# Antibody Fv variants against an Exiguobacterium helix-turn-helix regulator

The target is a helix-turn-helix transcriptional regulator from Exiguobacterium.

Target sequence: MNDAFLALIEFRRKKSKLTRREVAQRLEVDTSTYYRKESGKTEFTATEIFRVISLLGMEKDVEQQIFLNKGCVKATEEC

Starting Fv, numbered sequentially along each chain: VH: QVQLQQSGPRLVRPSQTLSLTCAISGDSVSISTSWWSWIRQSPSRGLEWLGRTGYGVYWADDYAVSVKSRITVNPDTSRNQFTLQLNSVTPEDTALYYCARTNRATRASIDYFDYWGQGTLVTVSS VL: QSALTQPASVSGSPGQSITISCTGTSSDIGDYDSVSWYQQHPDKAPKVLLYEVSKRASGVSSRFSGSKSGNTASLTISGLQAEDQADYHCSSEDDFNLIVFGGGTKLTVL

This is the structural model for those sequences.
């Protein structure tokens, strides 16, 4: 999972007014385990990604992530 | 090298708005690897983080609960700077104010404050 | 949010090792690896020593080391030198992504 999408998970979680602890409970993982996944230190499972997308309403963001992987749309660097 | 240069008034009257500016050189306020924070220090409260702004996919802000109703941190990409606006100040807001860069090295959302401004002592008094 | 508790002062003689504690809760230190430590000399801005509990910032001497156990993080300074006399601050990120600082510890080198 790339850093841009992990950052988007954090932003959407904060916009939903959810703590890392609350999301961890919904995913049935320890808070420290969720923290490490959101921070990119360990990988989300496919099931966890689907749960996060559903929980945070990120279906449109997933579509845009696909377009980012196919083209140069980020402002941080040129392709 | 990254440098943070602070400016703004050093004396503010109670009930007014405290406004400080932090000019950035050697980095961009919109760089996705950094958060830009304001931190203050007083003898009675020590170091106190006030809030931050950062650009990832969006501009995002986080504010300390104690000041959330009064604070705004604004980026200014055209001048490569960010500002603190703290409304309705009281003498309890008297402090040494720092701006600081938060390094988001690797994938953590926040790791540490690696560059600090020189500090601005702001006195809130009649 | 929770305040982090540090001793107000510690002292040591040159060549000794000293440890400064930083105690919080599971909501800031216990469940997260986001503790950082800062050194502050008089009239200077703080300077980062450690981040992510135990990682040294660039250019920081290996005399500085960090650890945590439960809800308490520790900064250890070995081979104490006169230049180590300063204030030391811990910080962490809590459940709400808010930054909290400890009250600070004044280290005196005797």
């Amino acid at each position: 999972m790339n850093d841009a999408f992990l950052a988007l998970i954090e932003f959407r979680r904060k916009k939903s007014k959810l703590t890392r602890r609350e999301v961890a409970q919904r995913l049935e993982v320890d808070t420290s385990t969720y923290y490490r996944k959101e921070s990119g230190k360990t990988e989300f499972t496919a099931t966890e990604i689907f749960r996060v997308i559903s929980l945070l309403g990120m279906e449109k963001d997933v579509e845009q992530q696909i377009f980012l992987n196919k083209g140069c749309v980020k402002a941080t660097e040129e392709c | 090298q990254v440098q943070l240069q602070q400016s703004g008034p050093r004396l503010v009257r109670p009930s007014q708005t405290l406004s400080l500016t932090c000019a950035i050189s050697g980095d961009s306020v919109s760089i996705s690897t950094s958060w830009w924070s304001w931190i203050r220090q007083s003898p009675s409260r020590g170091l106190e983080w006030l809030g931050r702004t950062g650009y990832g996919v969006y501009w995002a802000d986080d504010y300390a609960v104690s000041v959330k109703s009064r604070i705004t941190v604004n980026p200014d990409t055209s001048r490569n700077q960010f500002t603190l606006q703290l409304n309705s100040v009281t003498p309890e807001d008297t402090a040494l104010y720092y701006c600081a860069r938060t390094n988001r090295a690797t994938r953590a959302s926040i790791d540490y404050f690696d560059y600090w401004g020189q500090g601005t002592l702001v006195t809130v008094s009649s | 949010q929770s305040a982090l508790t540090q001793p107000a002062s510690v002292s040591g003689s040159p060549g000794q090792s000293i440890t400064i504690s930083c105690t919080g809760t599971s909501s800031d230190i216990g469940d997260y690896d986001s503790v950082s430590w800062y050194q502050q000399h008089p009239d200077k801005a703080p300077k980062v020593l450690l981040y992510e509990v135990s990682k040294r910032a660039s250019g920081v001497s290996s005399r500085f080391s960090g650890s945590k156990s439960g809800n308490t993080a520790s900064l250890t300074i070995s081979g104490l030198q006169a230049e180590d006399q300063a204030d030391y601050h811990c910080s962490s990120e809590d459940d709400f992504n808010l930054i909290v600082f400890g009250g600070g510890t004044k280290l005196t080198v005797l």

The structures and binding effects described here are all computed predictions, with no experimental measurements behind them.

## Light N97L

With light N97L, the candidate is expected to be a weaker binder than the starting Fv, which remains the working design. Light N97, in CDR-L3, hydrogen bonds to target R13 and rests against target K14. Leucine is similar in size but lacks the polar amide, a likely drawback among these basic residues. The mutant cannot be placed reliably on the target, so its contacts are unknown.

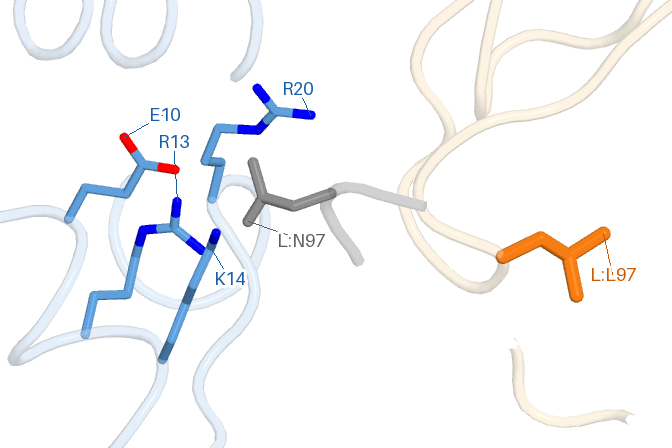
Light N97L, overlaid on the earlier pose near target E10, R13, K14 and R20, with the old side chain gray, the new one orange and target residues blue. Dashes in these pictures mark polar contacts in a single prediction; a bond that most other predictions lack is treated as absent in the text.

## Heavy Y58R

Heavy Y58R, in CDR-H2, is also expected to give a weaker binder and is dropped. The tyrosine lies against F11 on a target helix, whereas the arginine candidate has no dependable bound structure. A flexible, charged side chain is probably a poor substitute for an aromatic ring on this nonpolar surface.

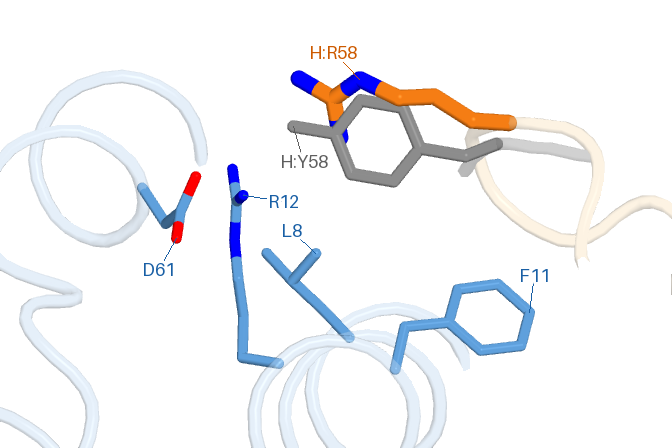
Heavy Y58R, overlaid on the earlier pose, with target L8, F11, R12 and D61.

## Light S27E

Predicted binding is about the same with light S27E, so the working design keeps its serine. Either residue at this CDR-L1 position only grazes target R21, and the added negative charge forms no salt bridge with it. A bridge appears elsewhere, between heavy R107 and target E10, without a net benefit.

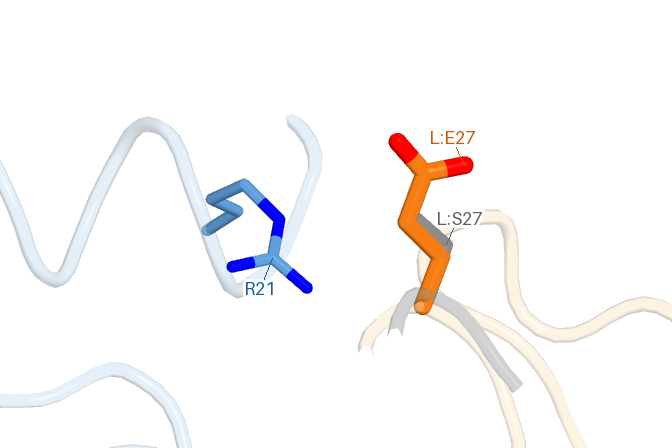
Light S27E beside target R21.

## Light D95Y

The light D95Y candidate is expected to be a weaker binder and is set aside. In CDR-L3, light D95 sits against target T19 and R21 and forms a salt bridge with the arginine. Tyrosine removes the charge and adds bulk. Either could be responsible, and the modelled complex is too uncertain to tell which.

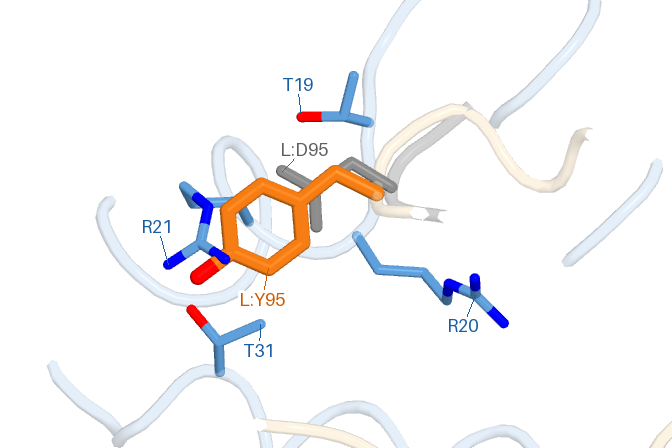
Light D95Y, superimposed on the earlier pose, with target T19, R20, R21 and T31.

## Light D95L

A weaker binder is again expected from light D95L, and the aspartate stays. Leucine is smaller than tyrosine and could in principle preserve some packing, but it cannot pair with the charge on target R21. No reliable binding arrangement emerges for it either.

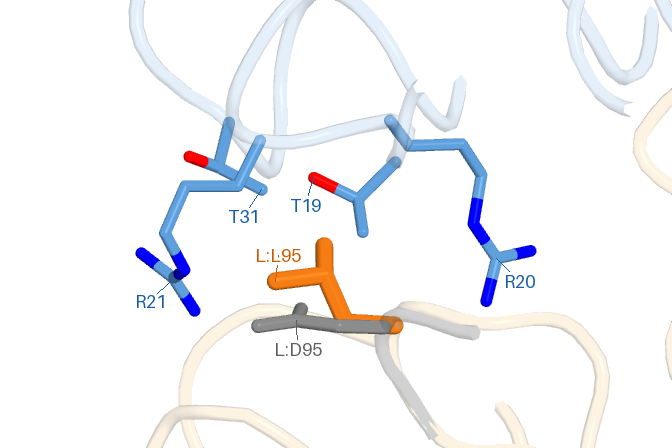
Light D95L, superimposed on the earlier pose, with target T19, R20, R21 and T31.

## Light D95G

Light D95G is likewise expected to make a weaker binder and is not kept. Glycine removes the side chain that meets target T19 and R21, and the candidate's placement is uncertain. Since large, medium and minimal replacements all fall short, crowding alone is an unlikely explanation. Their shared loss of the carboxylate is the more plausible one.

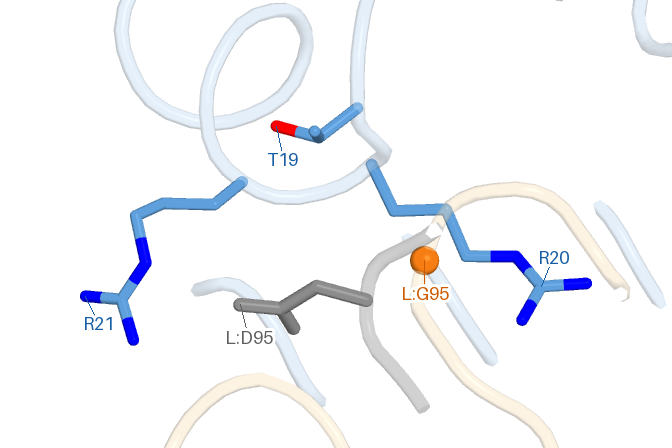
Light D95G near target T19, R20 and R21.

## Light N97S

With light N97S, the candidate is expected to be a comparable binder, and the working design is unchanged. Serine gives up the packing against target K14, but keeps the hydrogen bond to target R13 and also bonds to target R20. Taken with the leucine result, this suggests that a small hydrogen-bonding side chain matters more here than asparagine's exact shape.

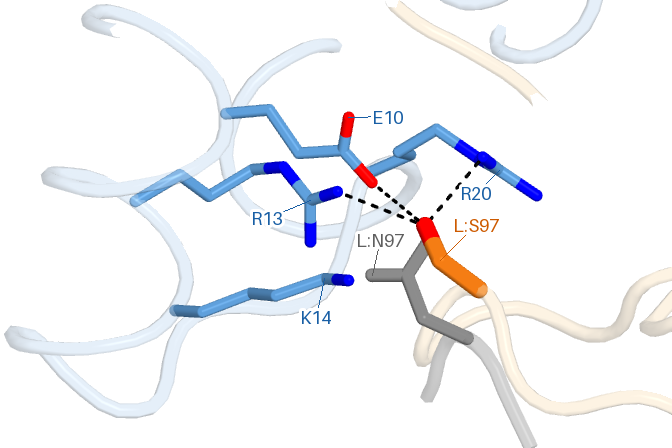
Light N97S among target E10, R13, K14 and R20.

## Heavy G56R

The heavy G56R candidate is expected to be a stronger binder and becomes the working design. Glycine at this CDR-H2 position has no consistent contact with the target, while arginine reaches A7 on a target helix. Alanine offers no charged partner, so the local benefit may come from packing along arginine's long side chain. Heavy R104 also gains a salt bridge with target E10, which could contribute.

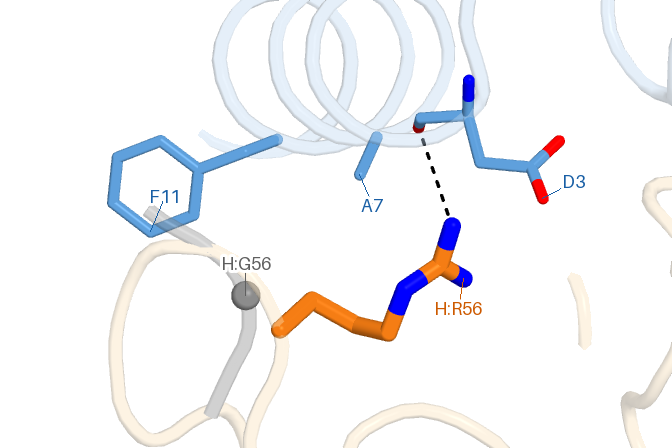
Heavy G56R with target D3, A7 and F11.

## Light D33G

Added to the design carrying heavy R56, light D33G is expected to yield a weaker binder and is discarded. The CDR-L1 aspartate forms a salt bridge with target R36, whereas glycine merely brushes target Y35. Losing the charge pair is a likely cause, and glycine may also loosen the loop.

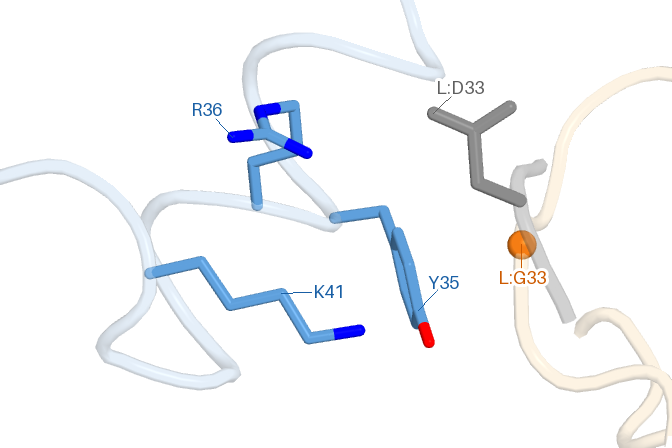
Light D33G with target Y35, R36 and K41.

## Heavy A60M

Heavy A60M is expected to produce a stronger binder, and it joins heavy G56R in the working design. The CDR-H2 alanine makes no steady contact, but methionine lies against target E10 and F11. Its long, flexible, nonpolar side chain seems well suited to spanning the gap and fitting against the phenylalanine ring. Elsewhere, light N97 gains packing against target R20, and heavy D62 comes close to target E10, a potentially repulsive pairing.

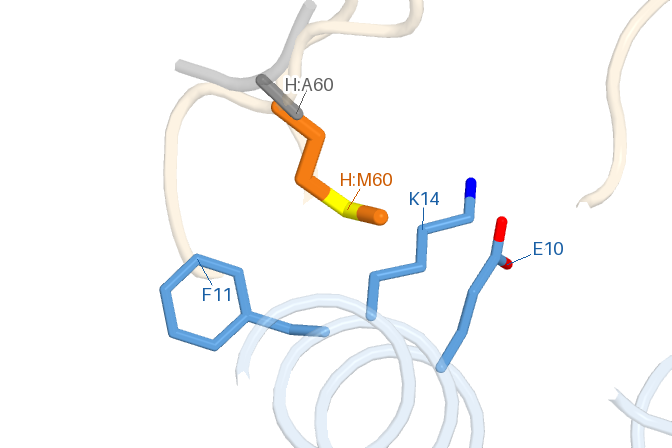
Heavy A60M with target E10, F11 and K14.

## Heavy M60T

A weaker binder is expected from heavy M60T, so methionine is retained. The short, branched threonine loses the packing against target E10 and F11 and only skims target F11 and K14. Among other shifts, the salt bridge from light E52 to target K41 disappears, as does light N97's packing against target R20. The alanine and threonine results together suggest that this position needs reach.

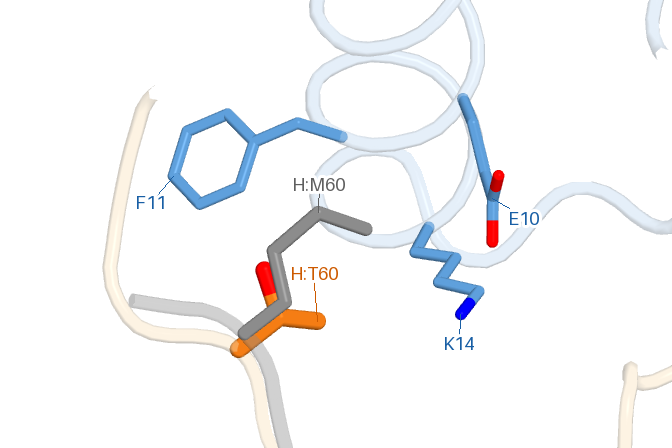
Heavy M60T beside target E10, F11 and K14.

## Heavy Y58Q

The candidate with heavy Y58Q is expected to be a weaker binder and is not carried forward. In the working design, the tyrosine now covers both target L8 and F11, while glutamine holds only F11. Its neighbours lose contacts too: heavy V57 with target A4, and heavy M60 with target E10. As neither arginine nor glutamine matches it, the broad aromatic ring probably helps seat CDR-H2 on the helix.

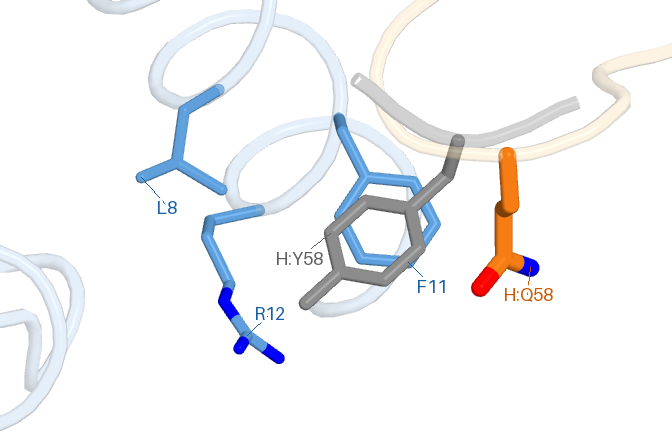
Heavy Y58Q with target L8, F11 and R12.

## Light D33N

Light D33N is expected to give a weaker binder, leaving the working design as it is. At this stage light D33 is modelled with a backbone hydrogen bond to target Y35, rather than its earlier bridge to target R36. Asparagine makes only glancing contact with Y35, and light N97 loses its packing against target R20. Asparagine keeps roughly aspartate's shape, so this result and the glycine one point to the negative charge, although a backbone bond does not itself explain that preference.

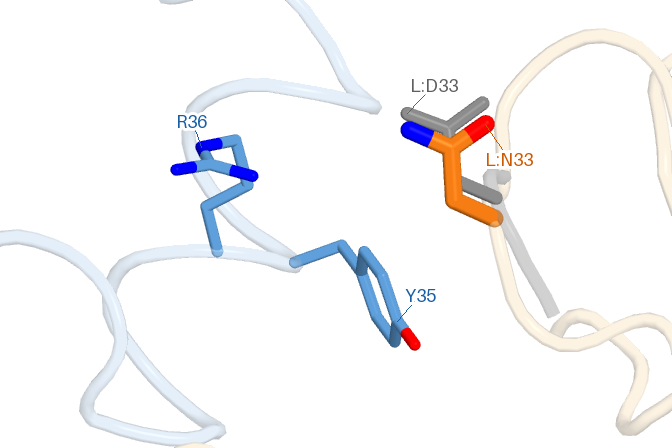
Light D33N near target Y35 and R36.

## Light D94Y

With light D94Y, the candidate is expected to be a much weaker binder and is dropped. This CDR-L3 aspartate makes a backbone hydrogen bond with target R20, and the tyrosine mutant yields no trustworthy complex. That contact alone does not account for so large a loss. The bulky ring or the missing charge may disturb the loop that also presents light D95, F96 and N97.

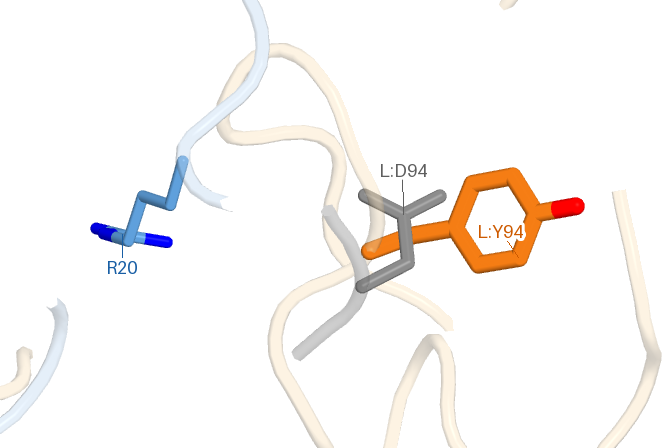
Light D94Y beside target R20.

## Heavy I110D

Heavy I110D is expected to make a much stronger binder and enters the working design. Isoleucine at this CDR-H3 position has no lasting contact with the target. Aspartate forms a salt bridge with target K41 and both hydrogen bonds to and rests against target Y35. A carboxylate plausibly suits this site because lysine offers a positive charge and tyrosine a hydrogen bond donor.

The gain may also draw on changes around it. Heavy A108 now meets target K41, heavy R107 forms a salt bridge with target D3, and light D33 settles against target Y35.

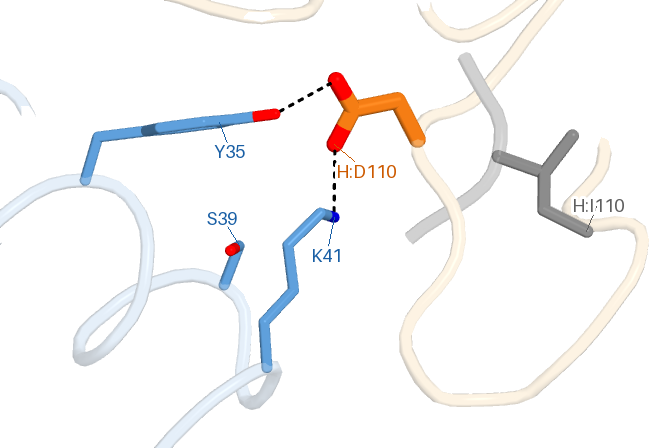
Heavy I110D with target Y35, S39 and K41.

## Heavy G56R, A60M and I110D together

The best design in the series carries heavy G56R, A60M and I110D, with the light chain unchanged. It is expected to be a much stronger binder than the starting Fv, and its interface is modelled with confidence.

Final sequence: VH: QVQLQQSGPRLVRPSQTLSLTCAISGDSVSISTSWWSWIRQSPSRGLEWLGRTGYRVYWMDDYAVSVKSRITVNPDTSRNQFTLQLNSVTPEDTALYYCARTNRATRASDDYFDYWGQGTLVTVSS VL: QSALTQPASVSGSPGQSITISCTGTSSDIGDYDSVSWYQQHPDKAPKVLLYEVSKRASGVSSRFSGSKSGNTASLTISGLQAEDQADYHCSSEDDFNLIVFGGGTKLTVL

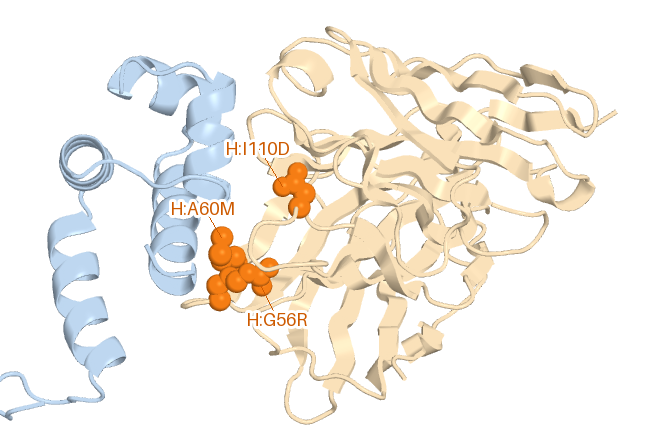
The whole final complex, with the target pale blue, the binder pale orange and the side chains of heavy R56, M60 and D110 as orange spheres.

## What the predictions favor against this target

Along the target helix bearing A4, A7, L8 and F11, the predictions favor CDR-H2 side chains with enough reach and surface to pack. Heavy position 56 does better with arginine than glycine, heavy 58 with an aromatic tyrosine than arginine or glutamine, and heavy 60 with methionine than alanine or threonine.

Around the target's basic residues and Y35, they favor compact acidic or polar groups. Aspartate is preferred at heavy 110 facing target Y35 and K41, at light 95 facing target R21, and at light 33 near target Y35 and R36. Light 97 accepts asparagine or serine, both of which hydrogen bond to target R13. Placement appears to matter as much as charge, since glutamate at the peripheral light 27 leaves predicted binding about the same.

The changes to avoid are shortening the CDR-H2 packing residues, neutralizing the light-chain aspartates at 33 and 95, and putting nonpolar or bulky side chains at the polar CDR-L3 positions. Of these, tyrosine in place of light D94 carries the largest predicted cost.